Researcher: The target is the bacterial ribonuclease VapC: MRKQGRSLPDTNAIVRYLVSDDPALHAKAKDFFDEVKRGDIKAVILESVVAECIYVLTKIYKVPRDKAAESLTNLLHYRGIANDDRQELIRALSLFSERGIDIVDCILYAKATAVAGDRLFTFDGDLQKLLKRAKSTEQVN

The starting nanobody, numbered sequentially like the target, is: EVQLVESGGGLVQAGGSLRLSCVASGITIGSAVMAWYRQPPGNERDWVATIFIDATSYADSVKGRFTVSRDNAKNTLYLQMNSLEPEDTATYYCWDPFNNIWGQGTLVTVSS

Folding the sequences together gives this model.
């Protein structure tokens, strides 16, 4: 069987899957993500879509940060998820769950620390403090 | 057609309790995200509480006094309001954020 291209679900599809339990509205989203879960379909969830989903869940719907992060992290563990940056997004969601740092900054941090030598340019004092701790840990005498 | 209908509002003395109900029809509210908002007289709507699956969140002004819950068998969202204060006087609305559907509201008046 020849492999198909990858699917790119948008924010609405993901949010519908995560938050709606109405069979009529949910059924197509559920069918799609059940196939992704099994690995029958490959999907890429763009980092911009992850950030938008977090914004909708936490800022608009007022879902607790840890529950929003947990929901997206579980989705990113589905067998059919084909993101090259999957681990970085999972680390960003973990940081988002634990800290009061917005999701875009969590993604920046996770990507900046994923490759030795990459650097984050920021004026954000909270990110600067977080980067200093990570650098101090790496600086073993 | 999707409808949300609130009930249970009324006049109550400070320190009292009320339980608001929001009955959904045309949709299943199951584990879906649902919210309560309130509009004090002459003011904008303020967020009160959200429920998502088994997780709940509350505005600081109502934490410890209000509890949001749901009964899936009755397709109904609840807001239990204890230790009511005059500042809780408002029209209370339930909201389905995903479909952006509001109920008509139920008035709660808390007297001194």
């Amino acid at each position: 069987m020849r492999k198909q291209g990858r699917s790119l679900p948008d924010t609405n599809a993901i949010v519908r899957y995560l938050v709606s339990d109405d069979p009529a509205l949910h059924a197509k989203a559920k069918d799609f993500f059940d196939e992704v879960k099994r690995g029958d379909i490959k999907a890429v969830i763009l980092e911009s879509v992850v950030a938008e989903c977090i914004y909708v869940l936490t800022k608009i719907y007022k879902v607790p940060r840890d529950k929003a992060a947990e929901s997206l992290t579980n989705l990113l563990h589905y067998r059919g998820i084909a993101n090259d940056d999957r681990q970085e997004l999972i680390r960003a969601l973990s940081l988002f769950s634990e800290r009061g740092i917005d999701i875009v900054d969590c993604i920046l941090y996770a990507k900046a620390t994923a490759v030795a030598g990459d650097r984050l340019f920021t004026f954000d004092g909270d990110l600067q403090k977080l980067l200093k701790r990570a650098k101090s840990t790496e600086q073993v005498n | 057609e999707v409808q949300l209908v609130e009930s249970g509002g009324g006049l109550v003395q400070a320190g009292g309790s009320l339980r608001l109900s929001c009955v959904a029809s045309g949709i299943t509210i199951g584990s879906a995200v649902m919210a309560w908002y309130r509009q004090p007289p002459g003011n904008e709507r303020d967020w009160v509480a959200t429920i998502f699956i088994d997780a709940t969140s509350y505005a600081d002004s109502v934490k410890g006094r209000f509890t949001v819950s749901r009964d899936n068998a009755k397709n109904t969202l609840y807001l239990q309001m204890n230790s009511l204060e005059p500042e809780d006087t408002a029209t209370y609305y339930c909201w389905d954020p995903f479909n952006n559907i509001w109920g008509q509201g139920t008035l709660v008046t808390v007297s001194s």

How does it sit?

Modeller: Every structure and outcome here is computed, and none is measured. The nanobody covers two helix-and-loop stretches of the target, around Val19 and Tyr61. In CDR1, Val33 pairs backbones with target Val19. In CDR2, Thr50 and Ser57 hydrogen-bond to the backbone of target Tyr61 and Lys62, while framework Trp47 rests against that lysine. CDR3 adds packing through Pro97 and Phe98.

Researcher: Gly30Glu, Ser31Asp and Thr50Val together would impair recognition of the target. True?

Modeller: True, predicted recognition falls sharply, with no reliable pose. Valine lacks the hydroxyl that Thr50 offers to target Tyr61, and the two CDR1 substitutions put acids near target Asp21. Either could be responsible.

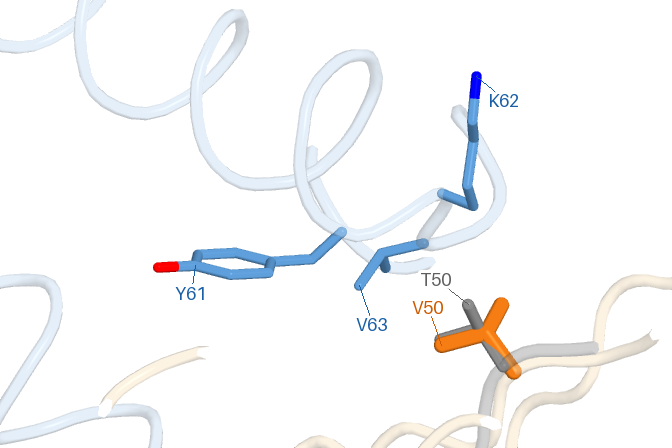
Thr50Val beside target Tyr61, Lys62 and Val63, with the old side chain gray, the new one orange and target residues blue. In every panel, a dashed line is a polar contact in that particular model; the text counts only contacts that most of the models share.

Researcher: Say whether Ile27Ser, Thr28Ile and Thr50Ile raise binding.

Modeller: They don't; predicted binding is far lower, and the placement is uncertain. Serine offers less surface than Ile27 to target Asp22, a residue that Thr28 only grazes. Position 50 again loses its hydroxyl, a plausible cause that isn't isolated here.

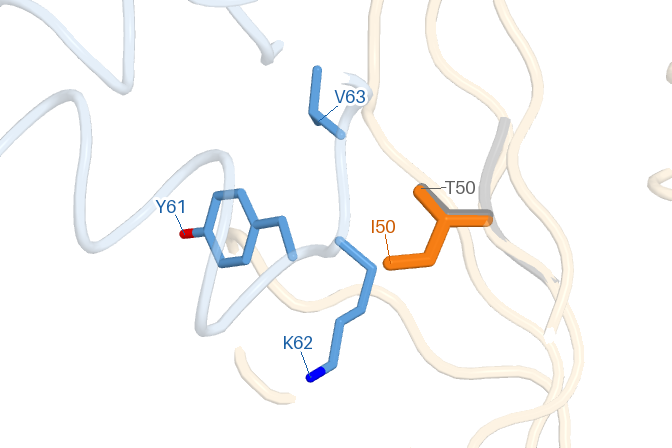
Thr50Ile, laid onto the earlier pose, near target Tyr61, Lys62 and Val63.

Researcher: Will the target be bound less tightly after Ala32Val, Ala55Asp and Ser57Phe?

Modeller: Yes, much less tightly, by prediction, and no pose is dependable. Ala32 only brushes the target, but Ala55 fits against target Pro64 and Lys67, where a charge may be awkward to bury. Phenylalanine also cannot replace Ser57's bond to target Lys62.

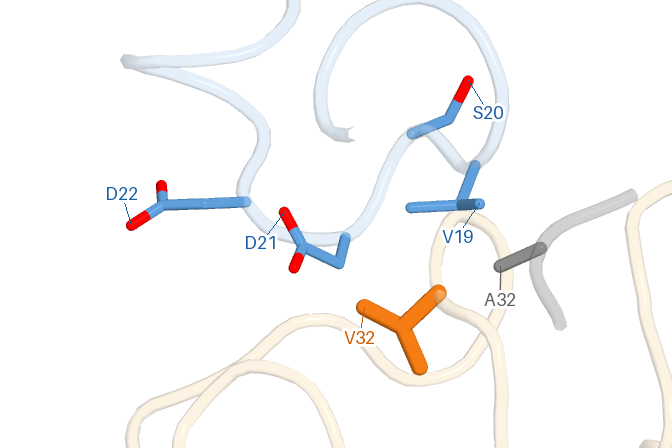
Ala32Val beside target Val19, Ser20, Asp21 and Asp22.

Researcher: Would Ala55Glu, Ser57Gln and Phe98Val hurt how this binder sticks?

Modeller: Yes, they're predicted to hurt badly, leaving no trustworthy pose. Two small CDR2 residues beside target Pro64 become long ones, which may crowd it. Valine also has less reach than Phe98, which lies across target Val15, Arg16, Val19 and Ser20.

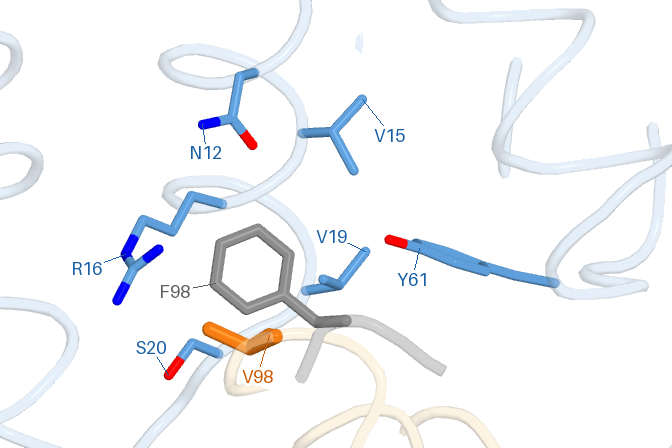
Phe98Val near target Val15, Arg16, Val19 and Ser20.

Researcher: Do Ala32Ile, Phe52Tyr and Phe98Ser strengthen or weaken the complex?

Modeller: Neither; predicted strength is about the same. Tyr52 keeps its ring against target Val19, Val63 and Lys67 and adds hydrogen bonds to target Ser71 and the Leu18 backbone. Ile32 now packs against target Val19 and Ser20. But Ser98 gives up most of the phenylalanine's contact, and binder Ser31 loses its bond to target Asp21, so gains and losses may cancel.

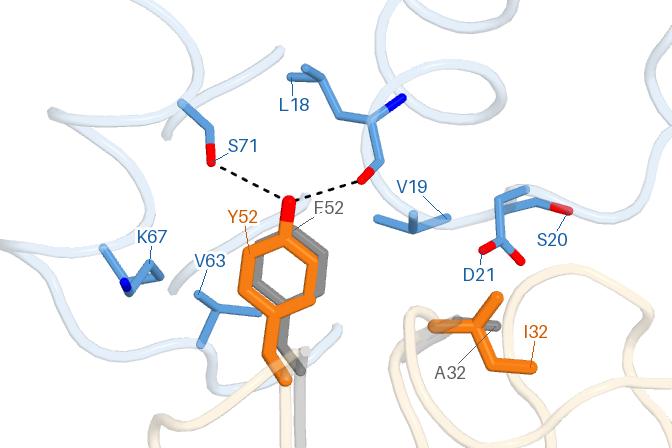
Phe52Tyr and Ala32Ile among target Leu18, Val19, Ser20, Val63, Lys67 and Ser71.

Researcher: Identify the impact of Val33Phe and Phe98Asp on binding strength.

Modeller: Predicted strength drops steeply, with no convincing pose. Val33 nestles against target Val19 and Tyr61, where a ring might force the paired backbones apart. Asp98 also puts a charge where a hydrophobic ring sat. The starting design remains the current lead.

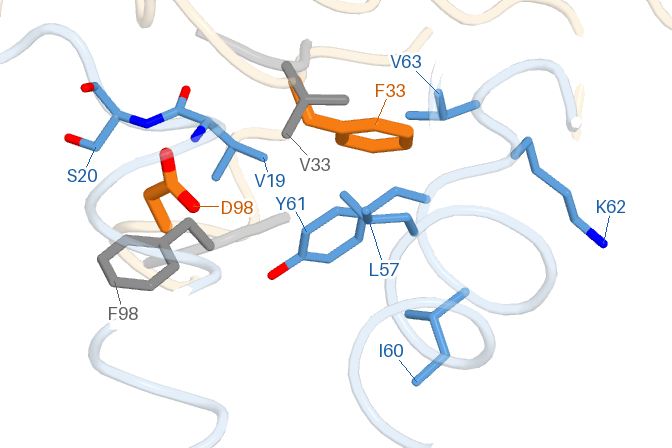
Val33Phe and Phe98Asp, laid onto the earlier pose, near target Val19, Ser20 and Tyr61.

Researcher: Ala32Gly with Ile53Gly would impair recognition. True?

Modeller: Not true; predicted recognition improves, and this becomes the current lead. Position 32 still only brushes target Val19 to Asp21, and position 53 has no lasting contact either way. Binder Thr28 gains a backbone bond to target Asp22, while binder Asp54 loses its salt bridge to target Lys67. Glycine may let the loops settle differently, but the contacts don't clearly explain the gain.

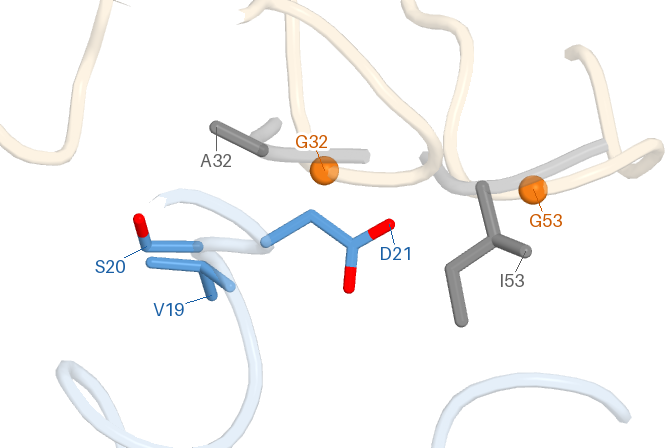
Ala32Gly and Ile53Gly, with target Val19, Ser20 and Asp21.

Researcher: Say whether Pro97Ala, Phe98Gln and Asn100Glu raise binding.

Modeller: They do, in the prediction, and all three join the current lead. Ala97 keeps proline's contact with target Tyr61 and adds Val19. Gln98 trades some of the ring's packing for hydrogen bonds to the backbone of target Asp21 and Asp22, plus a backbone bond to His26. An amide plausibly suits this polar loop. Glu100 just reaches target Tyr61, where asparagine had no stable contact.

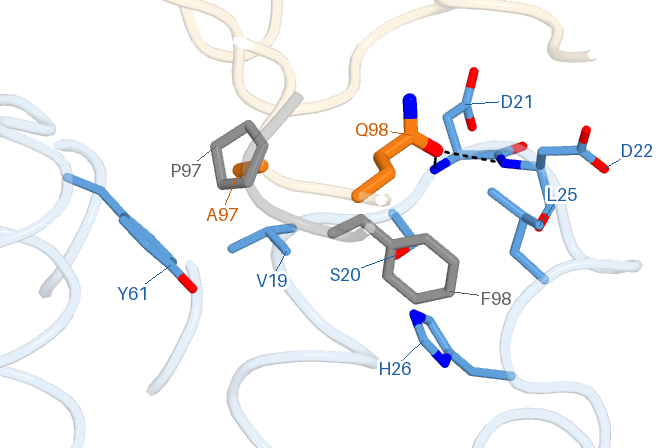
Phe98Gln and Pro97Ala near target Val19, Asp21, Asp22, His26 and Tyr61.

Researcher: Will the target be bound less tightly after Thr28Val, Gln98Gly and Asn99Tyr?

Modeller: No, it's predicted to be held more tightly, so these carry into the current lead. Gly98 gives up glutamine's hydrogen bonds. However, Tyr99 keeps asparagine's contact with target Leu25 and both packs against and hydrogen-bonds to Asp22. Where Thr28 only grazes Asp22 in the preceding lead, Val28 makes a backbone bond to it and covers both it and target Pro23. Gripping this loop from two CDRs may outweigh the loss.

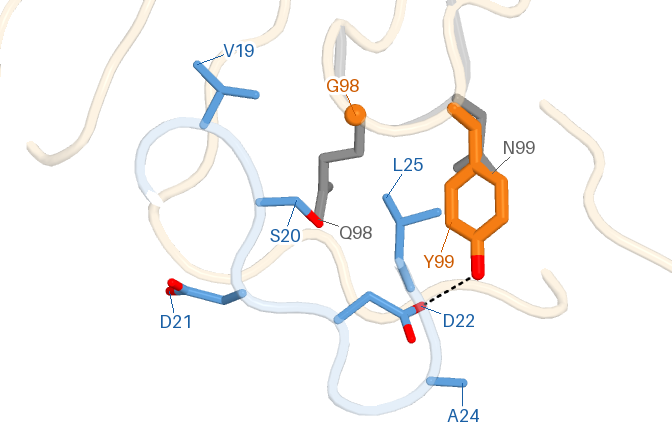
Gln98Gly and Asn99Tyr beside target Ser20, Asp21, Asp22 and Leu25.

Researcher: Would Gly32Gln, Ser57Leu and Tyr99Ala hurt how it sticks?

Modeller: Yes, the predicted harm is large, and the pose becomes uncertain. Leucine cannot make Ser57's bond to target Lys62, and alanine lacks the ring that meets target Asp22 and Leu25. Gln32 adds length near target Val19, though bulk alone is a weak explanation, since an earlier variant accommodates isoleucine there.

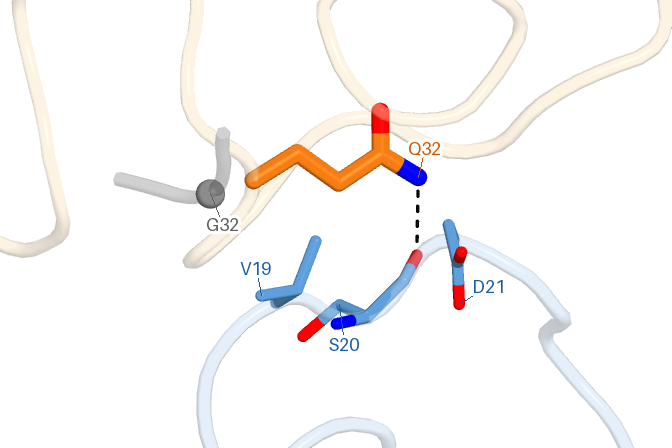
Gly32Gln beside target Val19, Ser20 and Asp21.

Researcher: Do Gly30Pro, Phe52Leu and Tyr99His strengthen or weaken the complex?

Modeller: They weaken it greatly, by prediction. His99 preserves tyrosine's contacts. Leu52 still touches target Val63 and Lys67 but no longer reaches Leu18. Pro30 loses a faint contact with target Asp21, and binder Val28 loses its bond to Asp22, although binder Ser31 gains one to Asp21. A stiffened CDR1 or the missing ring at 52 could account for it.

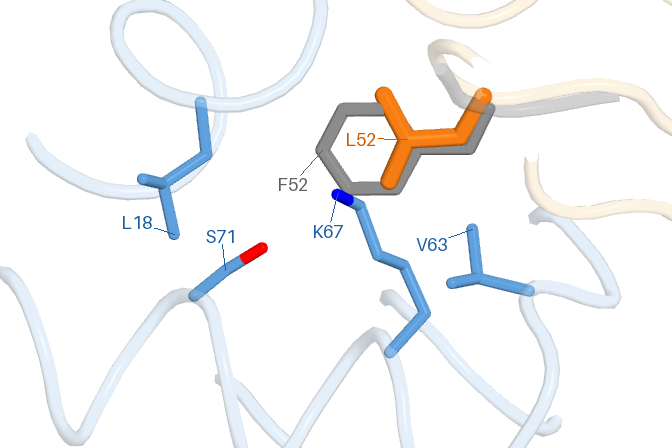
Phe52Leu among target Leu18, Val63, Lys67 and Ser71.

Researcher: Identify the impact of Thr56Asn, Gly98Ala and Tyr99Thr.

Modeller: Predicted binding is essentially unchanged, so the current lead stays. Position 56 skims target Pro64 either way. Thr99 keeps target Leu25 but loses Asp22, while Ala98 gains packing on target Ser20 and a backbone bond to His26, perhaps compensating. Binder Phe52 also loses target Leu18, so that contact alone seems not to be decisive.

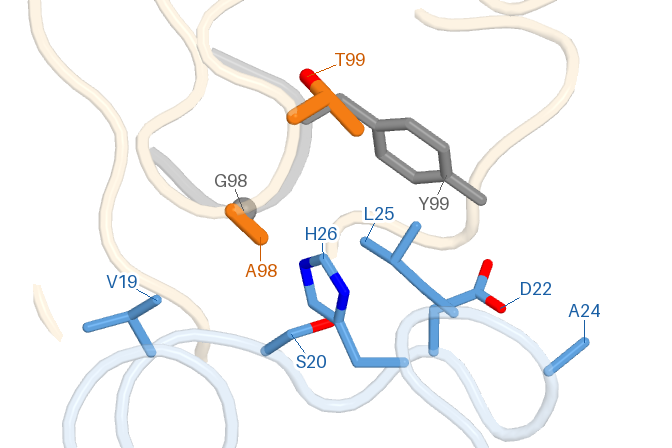
Gly98Ala and Tyr99Thr near target Ser20, Asp22, Leu25 and His26.

Researcher: Val33Asn, Thr50Ser and Phe52Pro would impair recognition. True?

Modeller: True, predicted recognition is far poorer, with no settled pose. All three residues pack against target Val63 in the current lead. Asparagine makes that patch polar, proline removes the ring and constrains CDR2, and serine keeps threonine's hydroxyl but drops its methyl. The hydrophobic centre probably suffers.

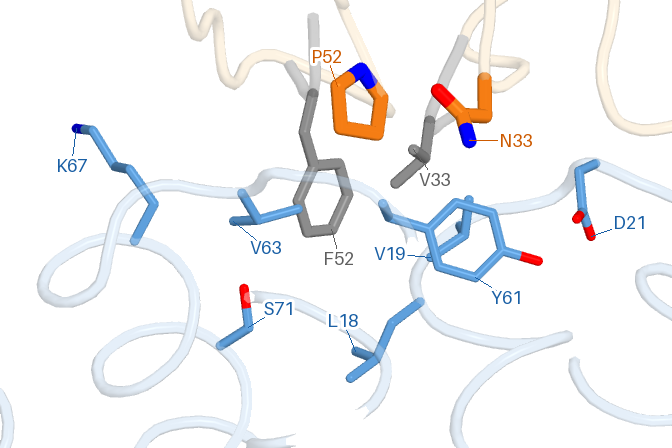
Val33Asn and Phe52Pro near target Leu18, Val19, Tyr61, Val63 and Lys67.

Researcher: Say whether Val28Asp, Ala97Val and Gly98Tyr raise binding.

Modeller: They don't; predicted binding falls a long way. Asp28 loses valine's hold on target Asp22 and Pro23, plausibly through charge repulsion. Val97 keeps alanine's partners, and Tyr98 adds packing on target Arg16, Val19, Ser20 and Leu25. Yet binder Val33 loses target Tyr61, and Phe52 loses Leu18, so the added CDR3 bulk may shift the fit.

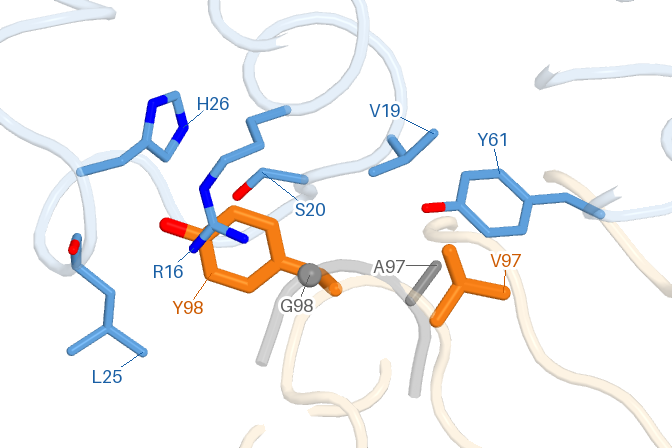
Gly98Tyr and Ala97Val among target Arg16, Val19, Ser20, Leu25 and Tyr61.

Researcher: Will the target be bound less tightly after Gly26Pro, Gly32Tyr and Thr50Asp?

Modeller: Yes, much less tightly, according to the prediction, and no credible pose emerges. Both glycines lie lightly against the target's Val19 to Asp22 stretch, where proline adds rigidity and tyrosine bulk. Aspartate, unlike Thr50, would face the backbone carbonyl of target Tyr61 with a negative charge and no hydrogen to donate.

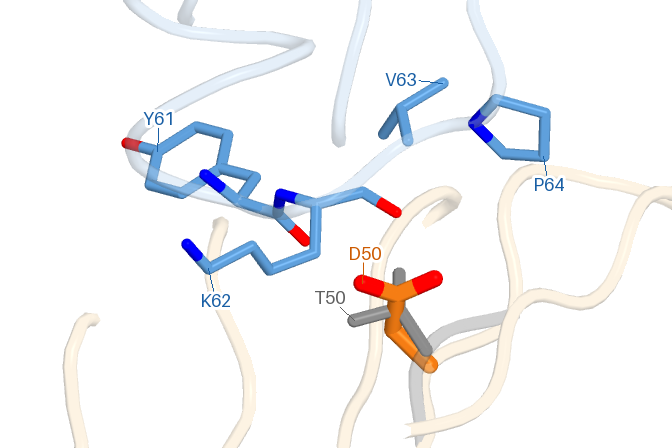
Thr50Asp, laid onto the earlier pose, near target Tyr61, Lys62, Val63 and Pro64.

Researcher: Which design comes out best overall?

Modeller: The current lead, with a confidently modelled interface and far better predicted binding than the start. It carries Thr28Val, Ala32Gly, Ile53Gly, Pro97Ala, Phe98Gly, Asn99Tyr and Asn100Glu: EVQLVESGGGLVQAGGSLRLSCVASGIVIGSGVMAWYRQPPGNERDWVATIFGDATSYADSVKGRFTVSRDNAKNTLYLQMNSLEPEDTATYYCWDAGYEIWGQGTLVTVSS

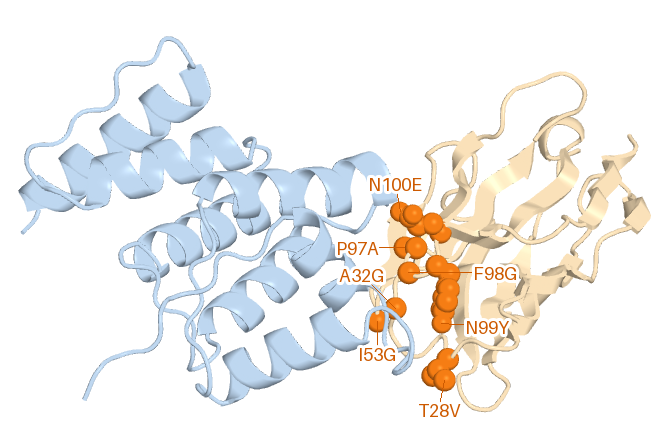
The whole final complex, with the target pale blue, the binder pale orange and side chains that differ from the start as orange spheres.

Researcher: What does this target want from a binder?

Modeller: The predictions favor a hydrophobic centre held by hydrogen bonds to the target's backbone. That means a compact Val33 against target Val19, Tyr61 and Val63, an aromatic ring at 52, and Thr50, Ala55 and Ser57 along target Tyr61 to Pro64, with Trp47 against Lys62. They also favor small residues at binder positions 32, 53, 97 and 98, with Val28 and Tyr99 gripping target Asp22, though threonine at 99 does about as well alongside Ala98.

They disfavor acids in CDR1 facing target Asp21 and Asp22, prolines in that loop, and replacing Val33, Thr50, Ala55 or Ser57. Every variant combines substitutions, so these preferences for single positions remain inferences.